Interface mutations in a minibinder against an integron gene cassette protein

The target is an integron gene cassette protein from Pseudomonadota.

Target sequence: MPITPDQNQILAFAVYELRLLLAGHLGSNSQGDPSVRTAAHLAYALHNQALAVLEGKSFDPVQAVEAIAGVDKRFGENFLQQLSEAVNRAV

Starting minibinder sequence: NKKEKKIKKEAKEGIKIVQKIINLMKDIEKNPEKYTSFDFIVGLAGVLLLVKAIERAIKDLGIKYFKKVYKLLKKLEKDIKKILDKLKKLN

All structures and binding outcomes described here are computed predictions, not measurements.

The first variant, binder mutations A45->M + A57->L, is far inferior to the starting design by the score. Originally, the two alanines lie against target A86 and target S35 and V36, respectively. The model cannot place the mutated binder reliably, so there are no new contacts to interpret. One or both larger side chains may crowd the binder's second helix off the target. The starting sequence remains the working design.

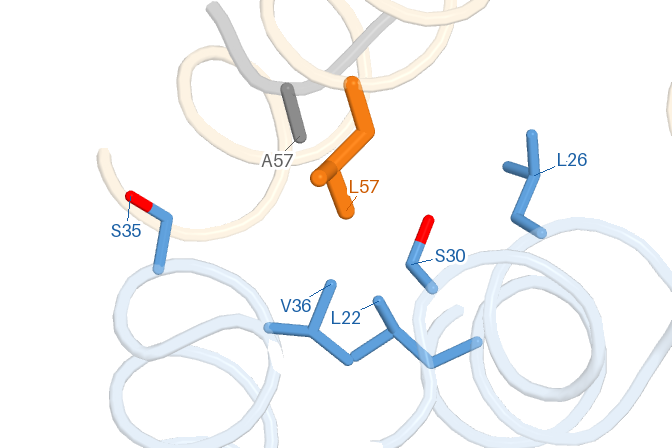
Binder A57->L beside target L22, L26, S35 and V36, with the old side chain in gray, the new one in orange and target residues in blue. The close-ups each come from a single predicted structure, whose polar contacts are dashed; only those that persist from model to model count as bonds in the text.

With E13->Y + I41->F, the binder is far less likely to bind, by the model, and neither mutation is kept. Binder position 13 still meets target H25. Binder I41 touches target V87 and A90, whereas F41 retains only V87, and contacts with target M1, Q7 and I10 disappear elsewhere. A bulky ring may shift the binder, though the two mutations cannot be separated.

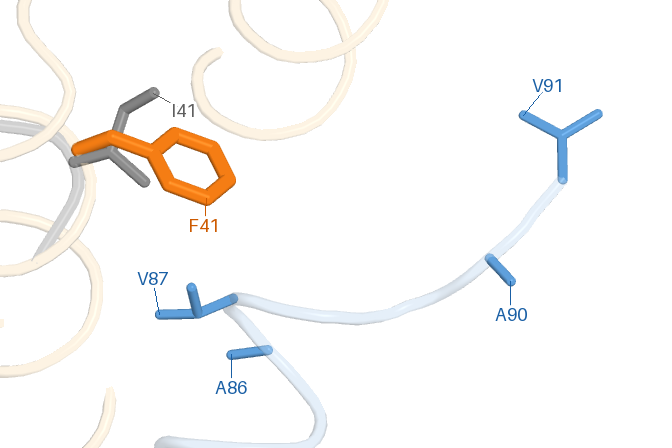
Binder I41->F with target A86, V87, A90 and V91.

L49->I + A57->V is superior by the score and becomes the working design. Binder I49 keeps the leucine's contacts with target F79, Q82 and L83 and adds L42. Binder V57 reaches target L22 as well as S35 and V36. Although some contacts are lost elsewhere, compact branched side chains plausibly fit these largely nonpolar sites more closely.

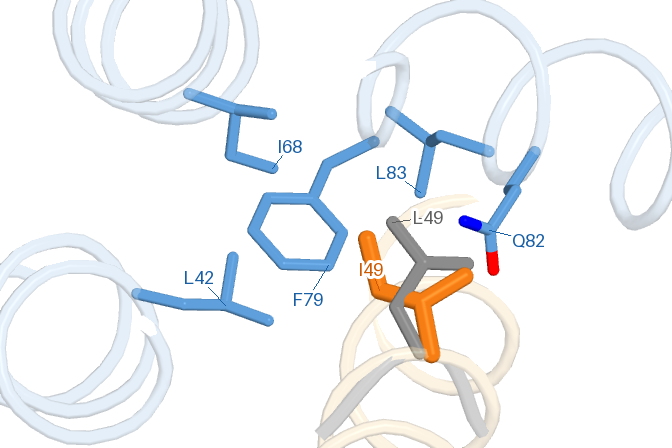
Binder L49->I among target L42, I68, F79, Q82 and L83.

The score places F38->V + K88->M below the working design. Shortening binder F38 ends its contact with target V87. Binder K88 lies along target R89, A90 and V91, with a backbone-to-backbone hydrogen bond to A90, and M88 exchanges all of this for contact with target V87. Either mutation could loosen the hold on the target's C-terminal end.

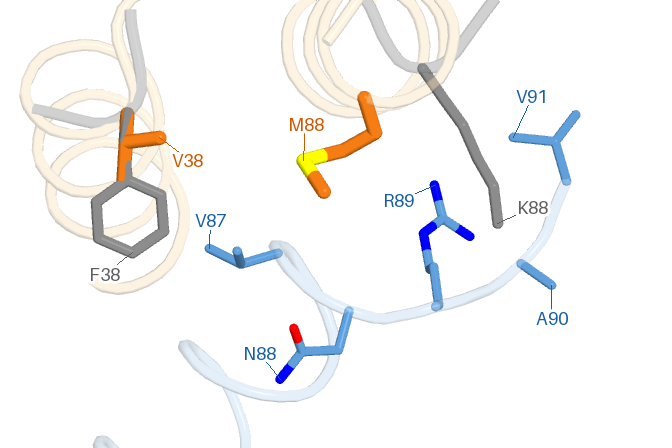
Binder F38->V + K88->M beside target V87 through V91.

E10->Y + K88->V is inferior by the score and is dropped. Binder Y10 stays against target H25 but lacks the glutamate's hydrogen bonds to target S28 and N29. Binder V88 touches only target A90, without the backbone hydrogen bond. Both sites give up polar interactions, which probably outweighs the contacts gained at target M1 and I10.

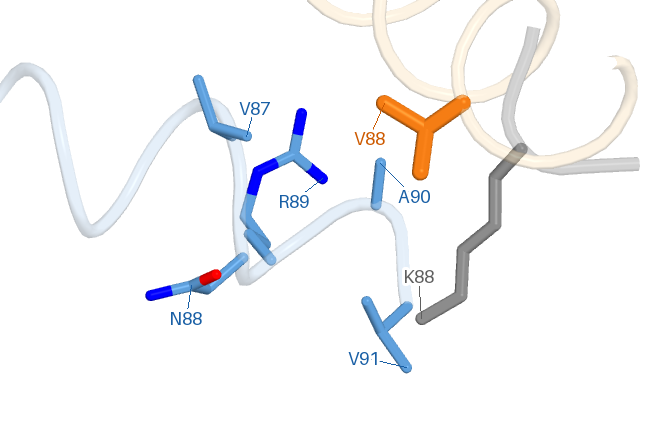
Binder K88->V with target V87 through V91.

E10->N + K34->T leaves the score essentially unchanged and is not adopted. Binder N10 forms a hydrogen bond to target H25 in place of those to S28 and N29, possibly an even trade. Binder position 34 keeps its hydrogen bond to target Q7, as might be expected of a bond made through the backbone.

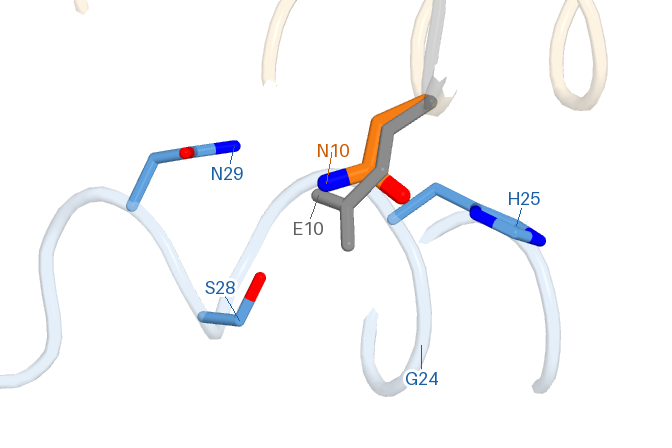
Binder E10->N near target G24, H25, S28 and N29.

By the model, V57->H + F66->T is less likely to bind than the working design. Binder H57 keeps target V36 and gains L26 but loses L22 and S35, while binder T66 no longer reaches target L26 as the phenylalanine does. Nearby, binder D60 and L61 also lose contacts. Histidine may be too large or polar here, and removing the aromatic ring at position 66 may also be costly.

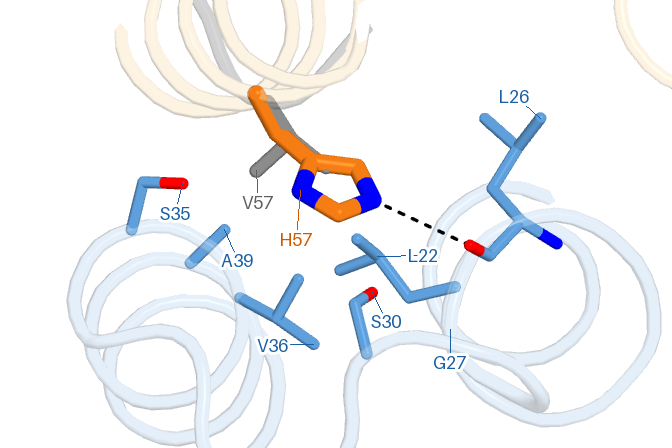
Binder V57->H surrounded by target L22, L26, S35 and V36.

G43->F + I54->T is more likely to bind, by the model, and both mutations enter the working design. Binder G43 only grazes target L11 and F59, whereas F43 sits among target N8, L11, A12, V15, A50 and F59. Binder T54 retains target L22 and exchanges L18 for L21. Filling a vacant, mostly hydrophobic pocket with the ring is the likeliest explanation, but the threonine's own effect is unknown.

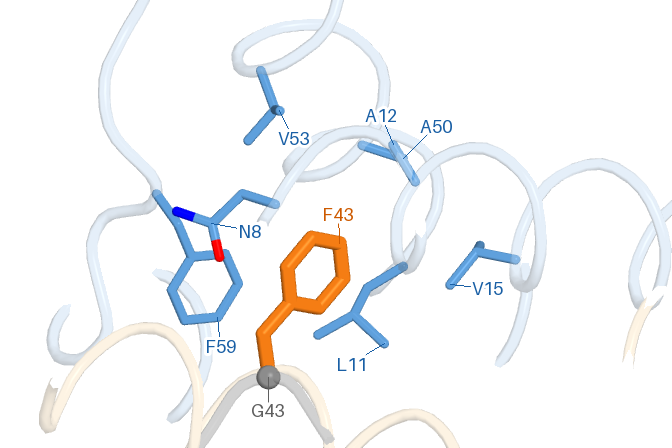
Binder G43->F among target N8, L11, A12, V15, A50 and F59.

The variant M25->F + D60->L scores about level with the working design, which is retained. Binder F25 turns marginal contact with target I10 and L11 into close packing and adds A14. Replacing binder D60 removes a negative charge near target D33, but also a hydrogen bond to target S35. These gains and losses may cancel.

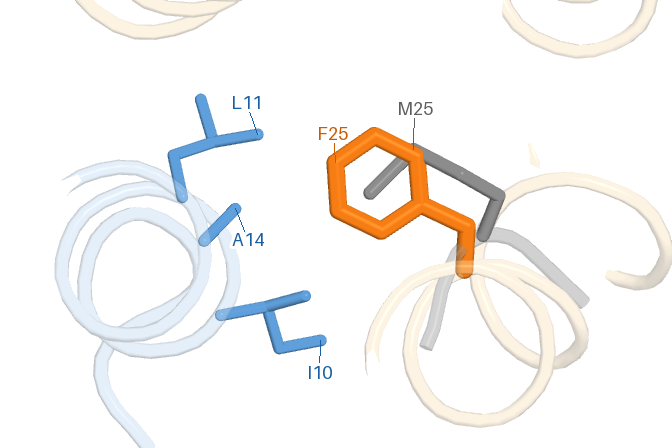
Binder M25->F next to target I10, L11 and A14.

F43->W + L50->G is far inferior by the score. Binder W43 keeps target L11, A50 and F59 and gains Q49, but loses N8, A12 and V15, suggesting that the larger ring cannot seat as phenylalanine does. Binder L50 is nested among target L18, L42, A43 and L46, and glycine leaves that site nearly empty. Glycine also tends to destabilize helices, so either mutation could account for much of the decline.

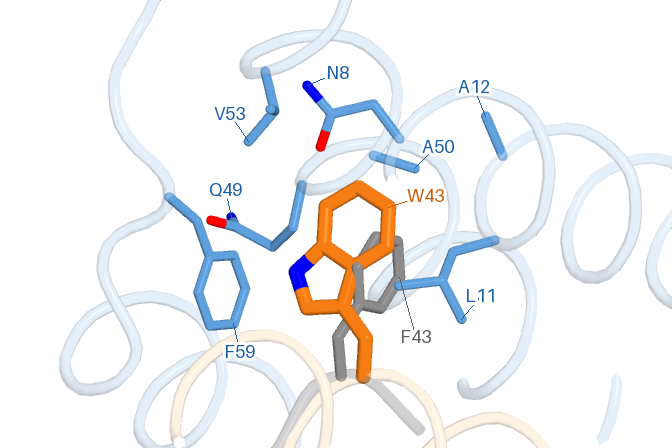
Binder F43->W with target N8, L11, A12, Q49, A50 and F59.

With V42->Q + L73->I, modelled binding is about as likely as before, and the working design stands. Binder Q42 keeps target P61 but loses F59, and binder position 73 only brushes target L18 with either side chain. Both positions appear to tolerate these substitutions.

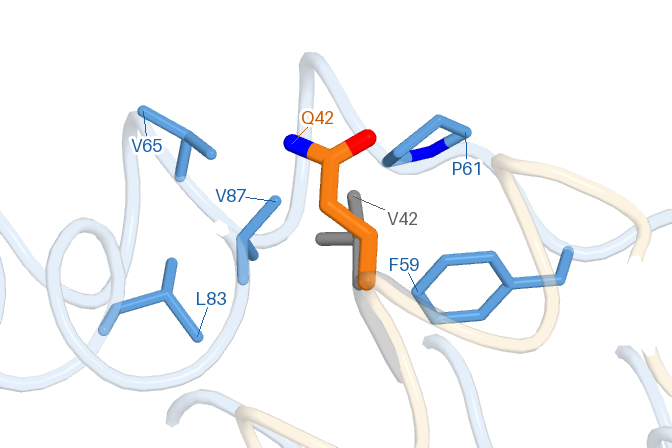
Binder V42->Q near target F59, P61, V65, L83 and V87.

By the score, E10->N + K81->E is superior, and the pair is carried forward. Binder E10 at this stage merely rests against target H25, whereas N10 hydrogen-bonds to target H25 and S28. Binder K81 holds a positive charge near target R89, and E81 replaces that repulsion with a salt bridge. The earlier neutral result with E10->N + K34->T points toward the charge reversal, but the surrounding design has since changed, and the asparagine may also contribute.

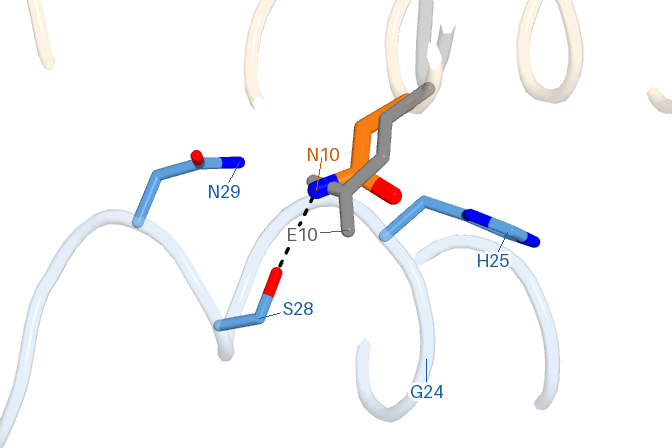
Binder E10->N alongside target G24, H25, S28 and N29.

V18->I + L84->W makes binding far less likely, by the model. Binder I18 firms up a faint contact with target L21, and binder W84 meets the same target residues as the leucine: A86, R89 and A90. These local contacts do not explain the large drop. Losses at binder A45, I49 and V51 hint that added bulk disturbs the second helix.

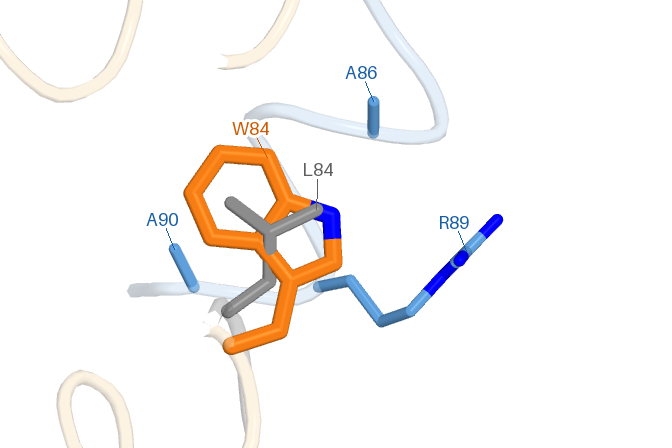
Binder L84->W beside target A86, R89 and A90.

I21->M + I28->G is inferior to the working design by the score. Binder M21 preserves contact with target A14, E17 and L18. Binder G28, however, loses the isoleucine's contact with target I10, and binder Y35 loses that partner too. Uncovering this hydrophobic residue and putting glycine in a helix are plausible costs, although the methionine cannot be cleared.

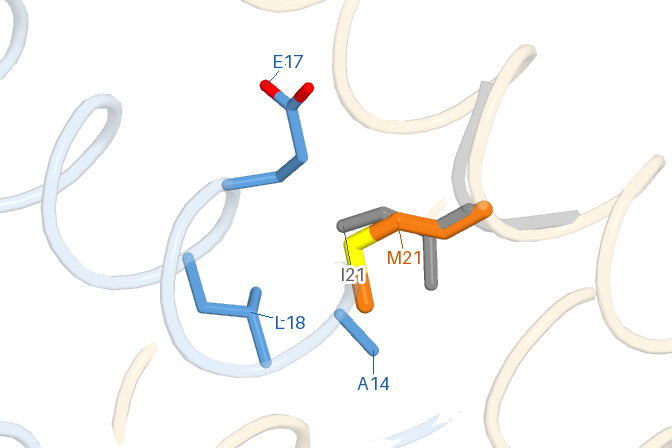
Binder I21->M with target A14, E17 and L18.

The model rates L50->Q + R56->K as less likely to bind. Binder Q50 stays among target L18, L42 and A43 and hydrogen-bonds to the target backbone at A39 and A43, but loses L46. Binder K56 lacks the arginine's salt bridge to target E77 and only skims S35. The new bonds may not repay the cost of burying a polar amide, and lysine may lack the reach or geometry for the bridge.

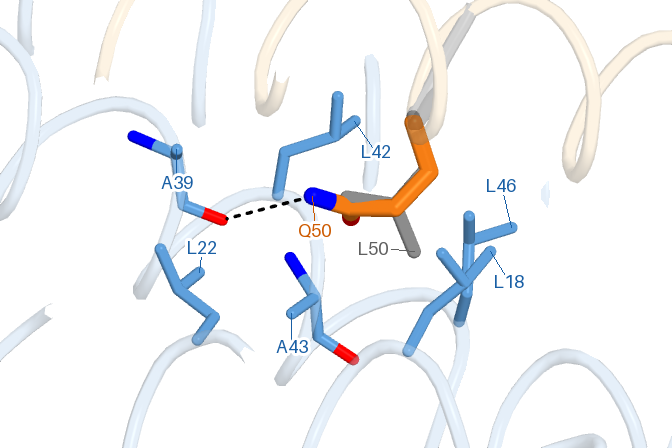
Binder L50->Q among target L18, A39, L42, A43 and L46.

For I58->M + L61->W, the score is inferior. Both original binder residues touch target L26, and L61 also touches target S30. Binder M58 instead meets target L21 and H25, and binder W61 meets target H25 and V36. Binder N10 and E13 lose their contacts with target H25, so the larger side chains appear to abandon one patch and intrude on another.

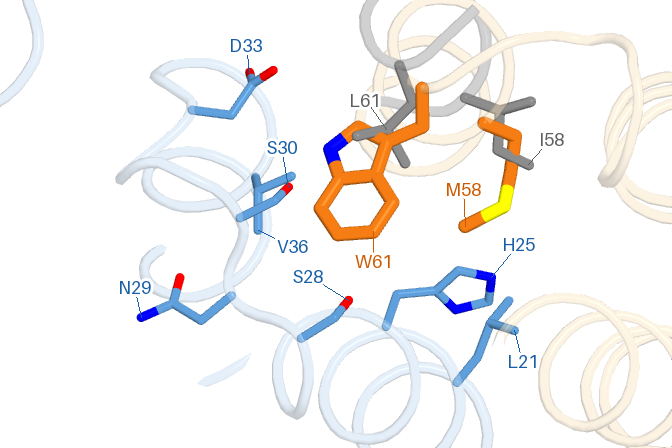
Binder I58->M + L61->W near target L21, H25, S30 and V36.

G14->L + K88->Q lowers the predicted likelihood of binding. Binder L14 adds packing against target L21 and H25 where glycine offers little, but binder N10 loses its packing with target H25 and its hydrogen bond to S28. Binder Q88 retains target R89 and A90, including the backbone bond, but loses the hydrogen bond to the backbone of target V91. Crowding in the first helix or loss of the lysine's charge could be responsible.

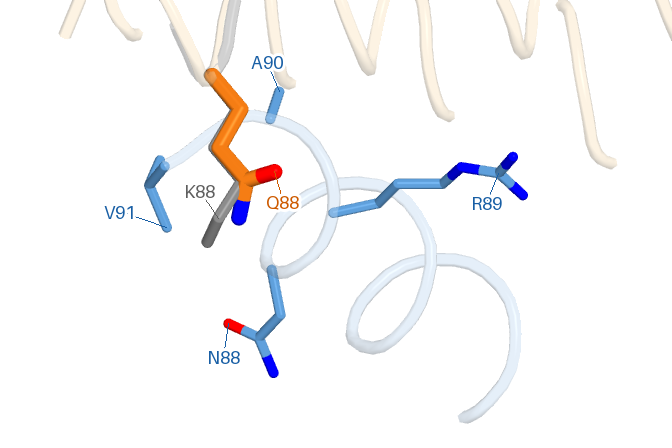
Binder K88->Q beside target N88, R89, A90 and V91.

E13->R + L61->K is inferior by the score and is not kept. Binder position 13 still lies against target H25. Binder K61 gains a salt bridge to target D33 but gives up the leucine's contacts with target L26 and S30. Binder N10 also loses its bond to target S28, and binder F66 its contact with target N29. An exposed salt bridge apparently does not offset these losses.

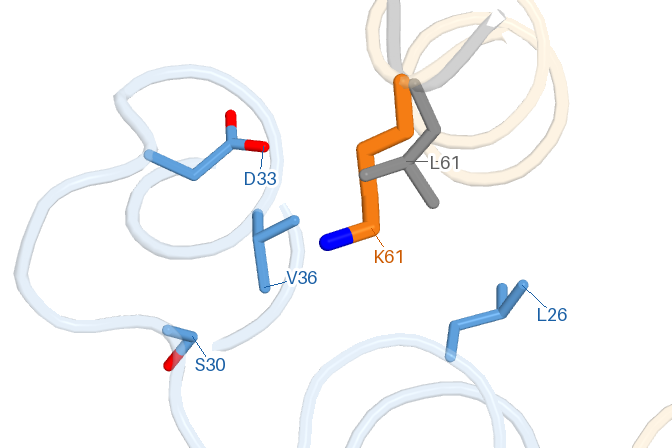
Binder L61->K with target L26, S30, D33 and V36.

The best design overall carries E10->N + G43->F + L49->I + I54->T + A57->V + K81->E. It is far superior to the starting design by the score, and its interface is predicted with confidence.

Final sequence: NKKEKKIKKNAKEGIKIVQKIINLMKDIEKNPEKYTSFDFIVFLAGVLILVKATERVIKDLGIKYFKKVYKLLKKLEKDIEKILDKLKKLN

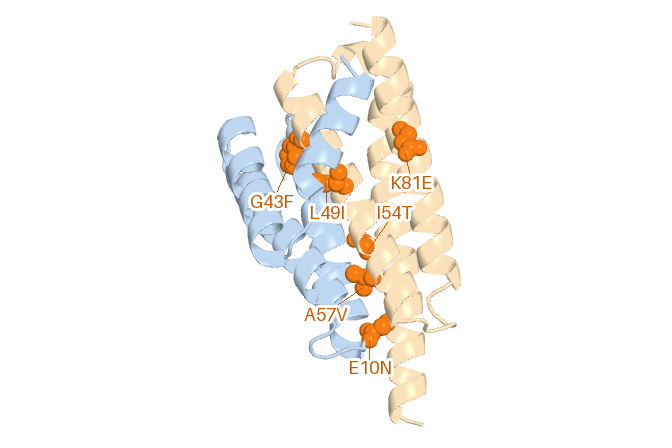
The whole final complex, with the target in pale blue, the binder in pale orange and side chains that differ from the start as orange spheres.

The predictions favor a binder whose second helix supplies closely fitted hydrophobic side chains, although paired mutations make each single-site preference an inference. The favored set has phenylalanine at binder position 43 for the pocket around target L11, V15 and F59, isoleucine at 49 against target L42, F79 and L83, leucine at 50 against target L18 and L46, and valine at 57 beside target V36. Binder I28 extends this surface over target I10, and binder I58, L61 and F66 cover target L26. At the edges, the model favors complementary polar groups: binder N10 with target H25 and S28, binder R56 with target E77, acidic binder residues at 81 and 85 with target R89, and binder K88 with the target's C-terminal backbone.

The predictions disfavor variants with added bulk at binder positions 41, 45 or 84, tryptophan at 43 or 61, or leucine or histidine at 57. They also disfavor those that replace binder K88 or trade the hydrophobic side chains at 28, 50, 61 or 66 for glycine or polar residues. Extra size appears most useful where the target offers an empty pocket, and new polar bonds where they leave the hydrophobic packing intact.